# Substitutions in a nanobody against a bacterial phospholipase

The target is a phospholipase from unclassified Rhodospirillaceae.

Target sequence: MLSGPQIPPQSGNAKQLVVFIHGYGADGNDLIGLAPYFAALLPDALFISPHGWERCEMGMGRQWFSLGGWQPGLDWPAKAWDEILSCGKMLNGWLDATLAENNIAPENLALIGFSQGTMMSLHVGLRRVVPPAAILGYSGALMGQSVLSEEIISRPPVLLVHGEQDPIVSFSEMASAEKKLKELNVPVQTYARPGLPHGIDDEGIARGAQFLAAAFGAT

Starting nanobody, numbered sequentially along the chain: EVQLVESGGGVVQPGGSLRLSCAASGSTSGIAIMAWYRQAPGKQRELVALIYNGRLLRSADSVKGRFTISRVNAKDTVYLQMNSLRPEDTALYYCYMEGLRVLNPRDYWGQGTLVTVSS

This is the structural model for those sequences.
């Protein structure tokens, strides 16, 4: 079972679960510090930021799947996909257990991802039997587009936020994901951030908080 | 403030080699991402190679097996060893560095060093 820091609901009564999925080489401590910005609009939300299930291959922090492994004969895209599938099954099971443990209905889930965590949030969230209330993806990509029409189970609202100057995950990944999600009738919004490299700015946080509040019906 | 200074560019014949270096002045222990990008005349800037804490995470297919990015014992210096150079490798090569800070990140770009491959 995954572990990681959490922030209890401000109200003391957990009605929603908001899960942060961190990026490569980080851990659950990386994004949990963003919870107060969301909590201002979501007083009944329990925030949890699990640590990635694998030790980062570079020895610092955690990961969800391998990004490294430049080796002769290694098909990096194919290898990444297999690991995404394995991680997705584990993460989905952990989400189910966590929702049940906290007596939160599965439709009252939101996923917030960054970078590799967005890739996992989209992968898992679109394959949940009971759709989450929302997927908020920062600086990521939609993996497995060629098989998504066959694998998609749910169509939660999605907000994608991406820096125009991101040199790590190309800004074009947001438009690519948007196009595919629209083709599959997933409600998707995008928010481009001028001048922003690989990361999240204040405007991206504010827009994300408003998006989650609307998705949960908070006023 | 961190400033990046590239060196090692020049003119070389096809099949030749060059080694680019990039040193950060005002070094910070927070820089974990180091990369080289290039921009050929009239083209968009493209990633050449990127490392995280000394490990290769990505490289362009066009340079695979010919170029090696590395950081040797110095946290604030990155190298690009370029072998078997081709005319299409002619470009302005930029050093890039970024810390693993999610909220309001800072990135750093060098001014570039010119590599010309011609007979």

All structures and changes in binding are computed predictions, not lab measurements.

Design 1. Tyr52Ile/Gly54Leu/Arg55Asp/Leu57Thr appears to impair predicted binding to the target. In the binder's CDR2 loop, position 52 trades packing against target Tyr24 for Ile168, while positions 54 and 57 lose touch with target Met58 and Leu67, respectively. Binder Arg55 forms a salt bridge with target Glu57 and lies against Met58, whereas aspartate only grazes Met58. Lost packing and repulsion between two acids are plausible causes, but no single substitution can be blamed. The starting nanobody remains the working design.

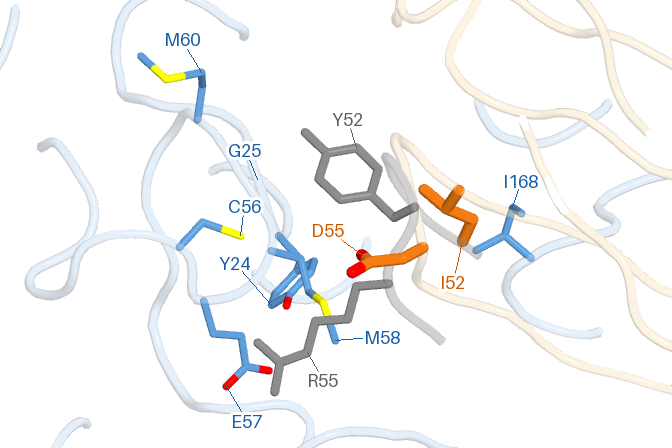
Arg55Asp and Tyr52Ile near target Tyr24, Glu57, Met58 and Ile168, with old side chains gray, new ones orange and target residues blue. Each close-up shows one of several predicted models, with close polar atoms joined by dashes; the text follows the consensus of the predictions, so the two can differ.

Design 2. Per the model, Val102Arg probably impairs recognition of the target severely. Binder Val102, in CDR3, nestles against target Leu31, Phe114 and Ile200, and its backbone hydrogen-bonds to that of Ile200. With arginine, the binder cannot be placed reliably, which suggests that a long, charged side chain fits this hydrophobic patch poorly.

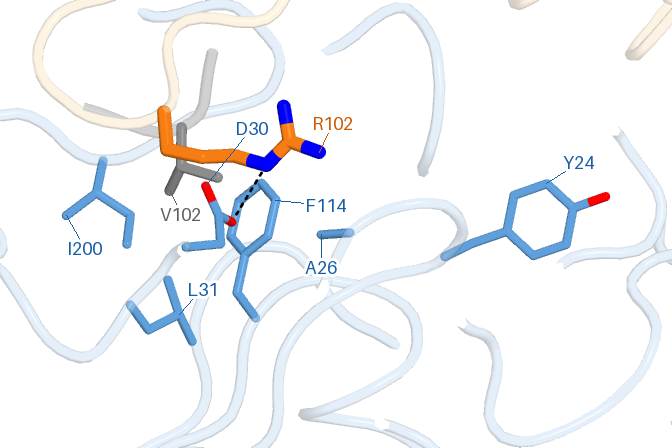
Val102Arg beside target Leu31, Phe114 and Ile200.

Design 3. Following Gly54Ala/Arg101Asp, the complex is predicted to be less stable. Binder Gly54 and Arg101 only brush target Met58 and His198, respectively, yet the variant's position on the target becomes uncertain. Such light contacts do not explain the loss, though altered loop shape or charge might.

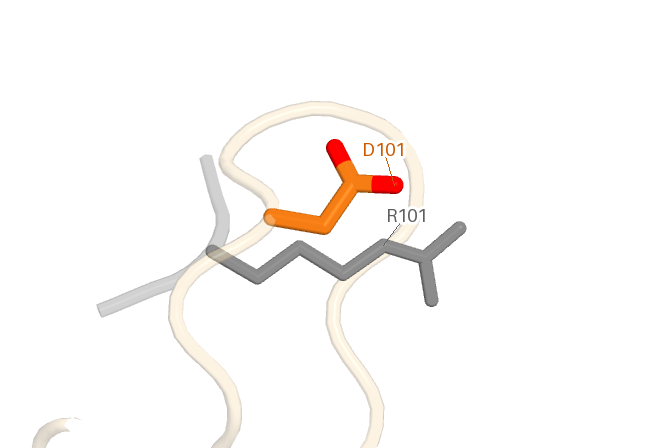
Arg101Asp, with no target residue near enough to be drawn.

Design 4. The modelled complex with the binder bearing Pro105Asn is likely much looser than with the working design. Binder Pro105 rests on a target loop at Leu196, Pro197 and Gly199, and the variant has no dependable binding geometry. Proline offers both a nonpolar ring and a restrained backbone, and CDR3 may need both.

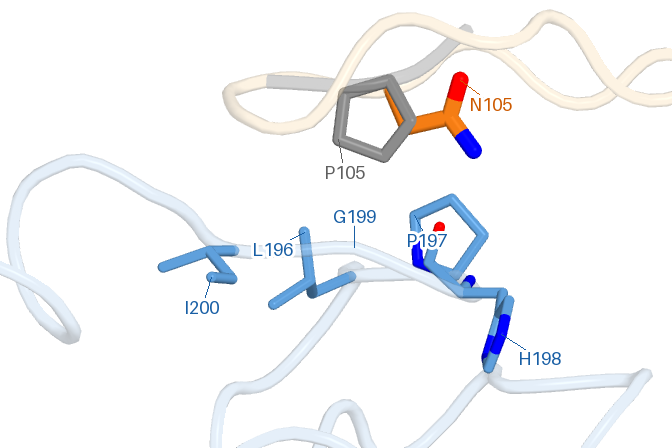
Pro105Asn laid onto the working design's pose, near target Leu196, Pro197 and Gly199.

Design 5. If the binder undergoes Asp107Ser, its complex is expected to form about as readily. Binder Asp107 leans on target Pro197, which the smaller serine hardly reaches, while binder Leu103 picks up target Tyr37. The negative charge seems dispensable, but without a gain the working design keeps aspartate.

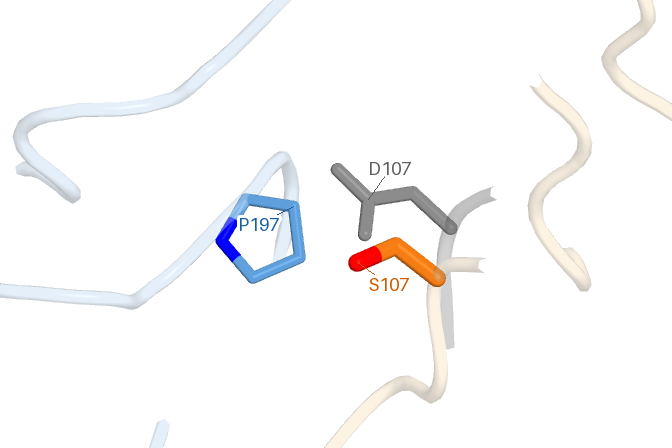
Asp107Ser next to target Pro197.

Design 6. In the Val102Lys variant, predicted recognition of the target is far poorer than in the working design. Valine's fit against target Leu31, Phe114 and Ile200 again gives way to an unresolved complex. Lysine and arginine point to the same likely cause: burying a long, charged side chain among nonpolar groups is costly.

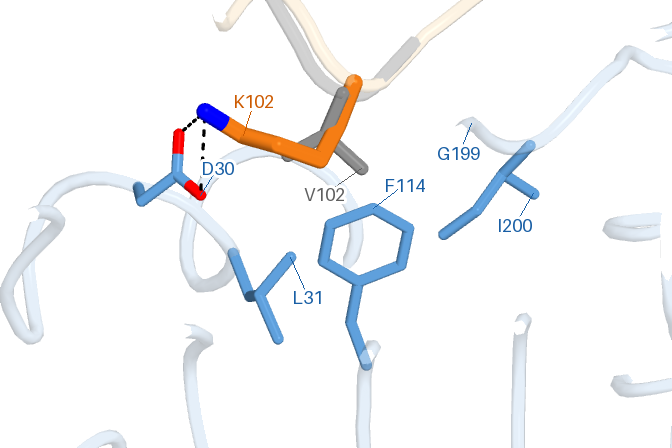
Val102Lys beside target Asp30, Leu31, Phe114 and Ile200.

Design 7. Tyr96Lys appears to have essentially no effect on predicted binding. Position 96 loses its packing against target Pro167, binder Tyr52 leaves target Tyr24, and binder Arg58 drops its hydrogen bond to the target's Ile168 backbone. New contacts may compensate: binder Arg55 hydrogen-bonds to the backbone of target Leu67, and binder Leu103 meets target Tyr37. The substitution is not kept.

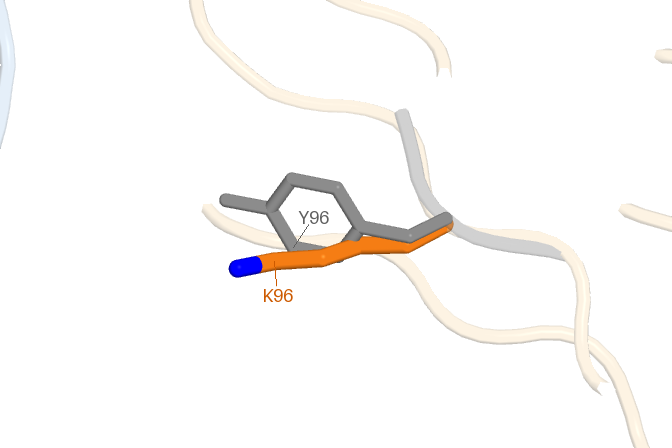
Tyr96Lys, with the old binder laid onto the new pose and no target residue close enough to draw.

Design 8. Per the model, Glu98Thr probably leaves recognition of the target intact. Binder Glu98 skims target Pro167 and His198, and threonine makes similarly faint contact with Pro167 and Pro197. Binder Arg55 again gains a hydrogen bond to the backbone of target Leu67. Neither side chain at 98 seems to contribute much, and the working design is unchanged.

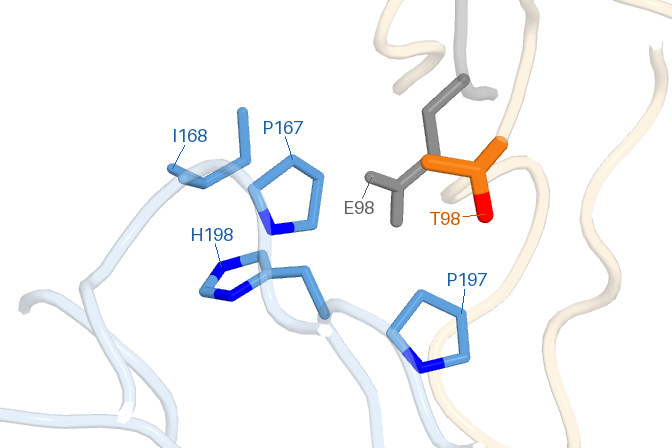
Glu98Thr near target Pro167, Ile168, Pro197 and His198.

Design 9. Following Tyr96Phe, the computed complex is less stable. Removing the hydroxyl leaves no lasting contact with target Pro167, although binder Asn53 and Arg55 gain hydrogen bonds to the target backbone at Tyr24 and Leu67. Lysine loses the same Pro167 contact without penalty, so that loss does not explain the result. Position 96 may prefer a polar tip, which tyrosine and lysine share.

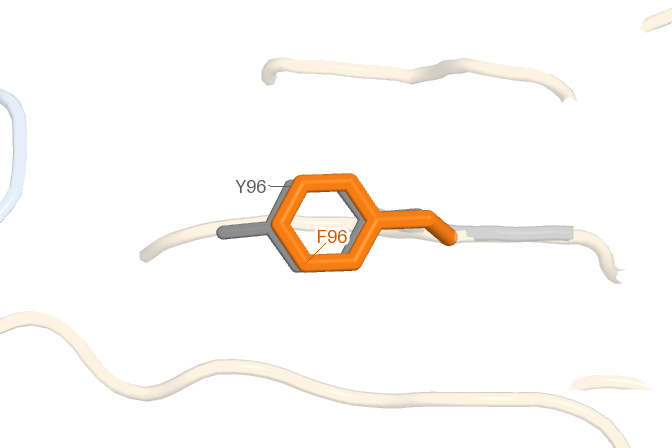
Tyr96Phe, with the old binder laid onto the new pose and no target residue within drawing range.

Design 10. The predicted complex with the binder bearing Tyr52Leu/Tyr96Phe is likely looser than with the working design. The two binder tyrosines sit against target Tyr24 and Pro167, respectively, and without them no reliable arrangement emerges. Since Tyr96Phe is unfavorable alone, the effect of leucine at 52 remains unclear.

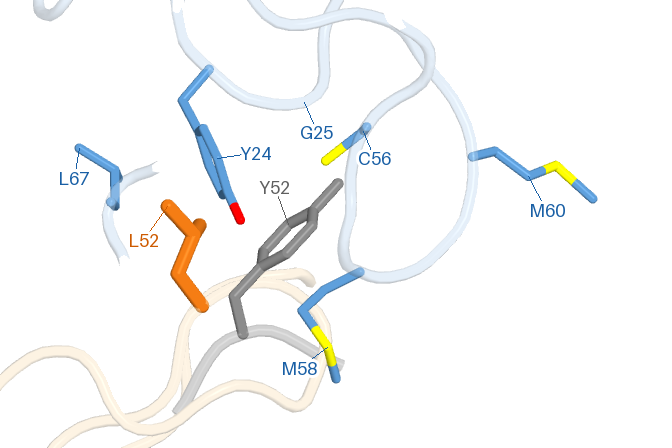
Tyr52Leu near target Tyr24, Met58 and Leu67.

Design 11. If the binder undergoes Leu56Phe/Leu103Ser, its complex is expected to form far less readily. Binder Leu56 only grazes target Trp70, whereas binder Leu103 lies against Leu34 on a target helix. The variant cannot be positioned with confidence. A small, polar serine plausibly gives up useful hydrophobic contact, but the bulkier residue at 56 could also contribute.

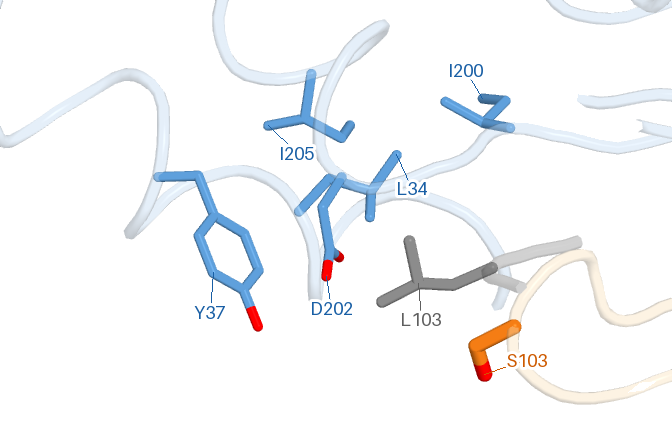
Leu103Ser laid onto the working design's pose, near target Leu34, Tyr37 and Ile205.

Design 12. In the Asn53Phe/Glu98Gln variant, predicted recognition is greatly improved over the working design. Where binder Asn53 merely brushes target Met58, phenylalanine spreads across Tyr24, Gly25 and Met58. Binder Gln98 replaces glutamate's faint contacts with packing against target Pro197 and a hydrogen bond to the His198 backbone, perhaps because an amide can donate a hydrogen bond and a carboxylate cannot. Binder Tyr52 and Leu103 also gain target Leu67 and Tyr37, respectively, while binder Arg55 leaves target Met58. Either substitution could drive the gain, and both enter the working design.

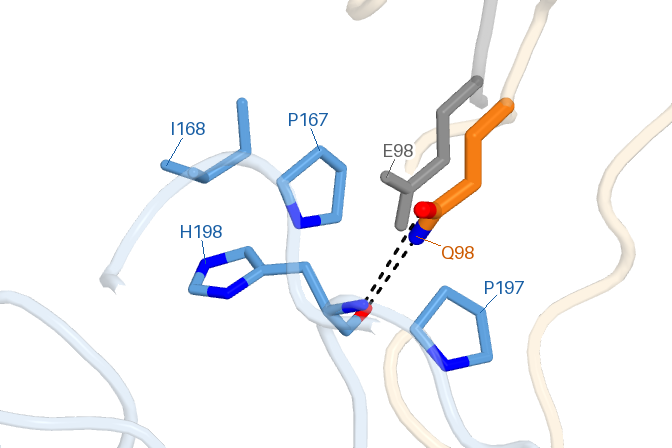
Glu98Gln near target Pro167, Ile168, Pro197 and His198.

Design 13. Leu100Lys appears to improve predicted binding. Binder Leu100 has no persistent partner, while lysine just reaches target Asp30. Elsewhere, binder Tyr52 adds packing against target His198, and binder Arg55 regains target Met58. Attraction between opposite charges may help, though the direct contact is too light to be sure. Lys100 joins the working design.

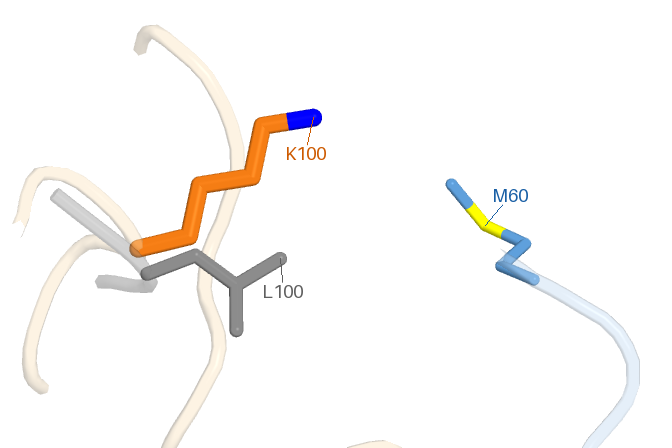
Leu100Lys with target Met60.

Design 14. Per the model, Arg55Thr probably leaves recognition about the same. Threonine gives up the salt bridge to target Glu57 and the packing against Met58 and Gly68, but keeps Leu67 and hydrogen-bonds to Tyr24. The salt bridge therefore looks replaceable. The working design retains arginine.

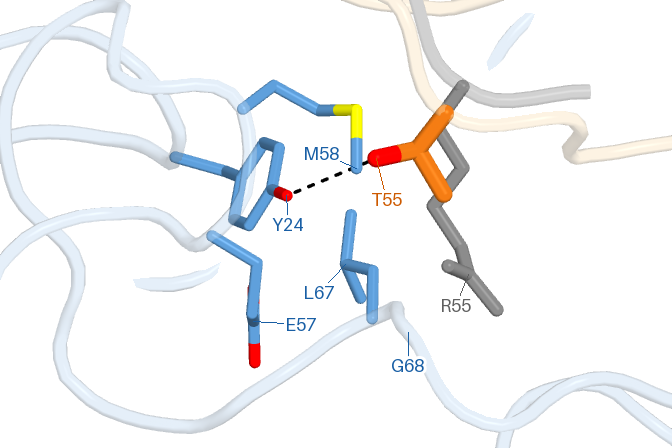
Arg55Thr among target Tyr24, Glu57, Met58, Leu67 and Gly68.

Design 15. Following Met34Asp/Arg55Leu/Arg58Lys/Asp107Glu, the complex is predicted to be more stable. Binder Leu55 covers target Met58, Leu67 and Gly68 without the salt bridge, suggesting that a nonpolar side chain suffices there. Binder Lys58 keeps arginine's hydrogen bonds to the target backbone at Pro167 and Ile168 and adds packing against Ile168. The longer binder Glu107 settles against target Pro197, which aspartate by now only skims, and binder position 34 stays out of contact. Binder Leu103 gains target Asp201, while binder Pro105 loses target Leu196. The credit cannot be divided, and all four substitutions are carried forward.

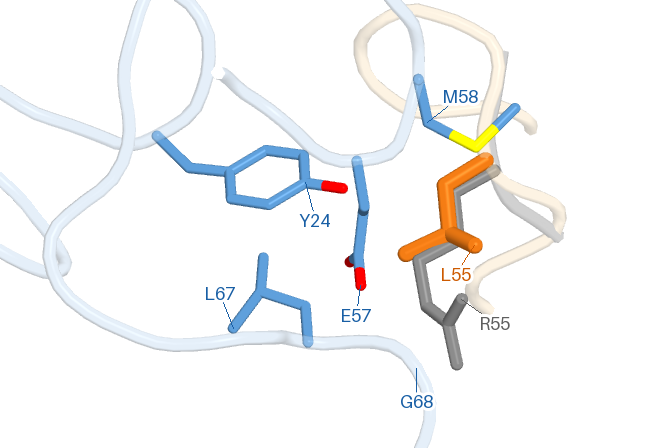
Arg55Leu among target Tyr24, Glu57, Met58, Leu67 and Gly68.

Design 16. The modelled complex with the binder bearing Leu50Tyr/Tyr52Gly/Phe53Tyr/Gln98Gly is likely much looser than with the working design. The glycines remove binder Tyr52's ring, which spans target Tyr24, Leu67, Ile168 and His198, and the side chain of binder Gln98, which holds target Pro197 and His198. The new tyrosines add bulk and polarity where binder Leu50 meets target Pro167 and Ile168, and binder Phe53 meets target Tyr24 and Gly25. No trustworthy placement results, so both gaps and crowding remain possible causes. None of these substitutions is kept.

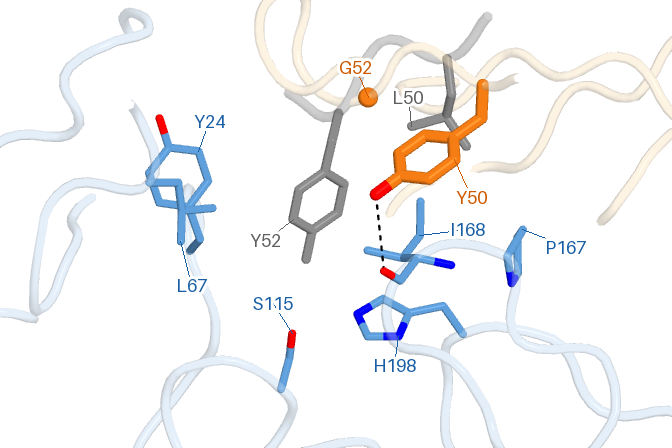
Tyr52Gly and Leu50Tyr near target Tyr24, Leu67, Pro167, Ile168 and His198.

The best overall is design 15, which carries Met34Asp/Asn53Phe/Arg55Leu/Arg58Lys/Glu98Gln/Leu100Lys/Asp107Glu. It has a confidently modelled interface and is predicted to bind far better than the starting nanobody.

Final sequence: EVQLVESGGGVVQPGGSLRLSCAASGSTSGIAIDAWYRQAPGKQRELVALIYFGLLLKSADSVKGRFTISRVNAKDTVYLQMNSLRPEDTALYYCYMQGKRVLNPREYWGQGTLVTVSS

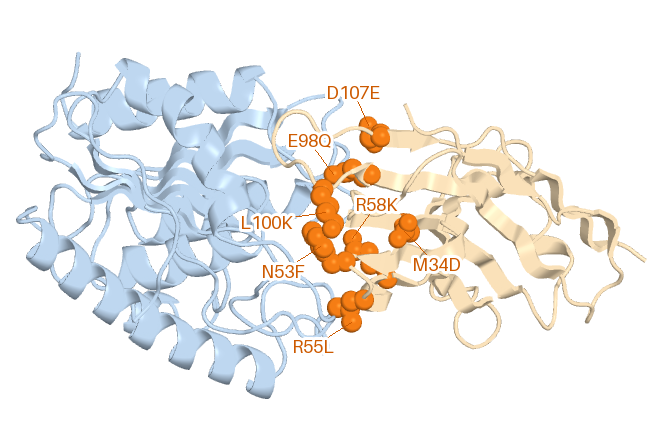
The whole final complex, with the target pale blue, the binder pale orange and side chains that differ from the start as orange spheres.

Against this target, the predictions favor a CDR3 that presents nonpolar side chains: Val102 for target Leu31, Phe114 and Ile200, Leu103 for target Leu34 and Tyr37, and Pro105 for target Pro197 and Gly199. Hydrogen bonds to the target backbone accompany them, from binder Val102 and Asn104 to Ile200 and from binder Gln98 to His198. Lysine is preferred to leucine at binder position 100, near target Asp30.

In CDR2, they favor aromatic rings at 52 and 53 around target Tyr24, leucines at 50, 55 and 57 across target Ile168, Met58 and Leu67, and a hydrogen-bond donor at 58, although this evidence comes mostly from combined substitutions. A salt bridge to target Glu57 appears optional. The predictions argue most directly against a long, positively charged side chain at binder position 102, asparagine in place of Pro105 and phenylalanine at 96, and more tentatively against shrinking 52 and 98 to glycine or 103 to serine.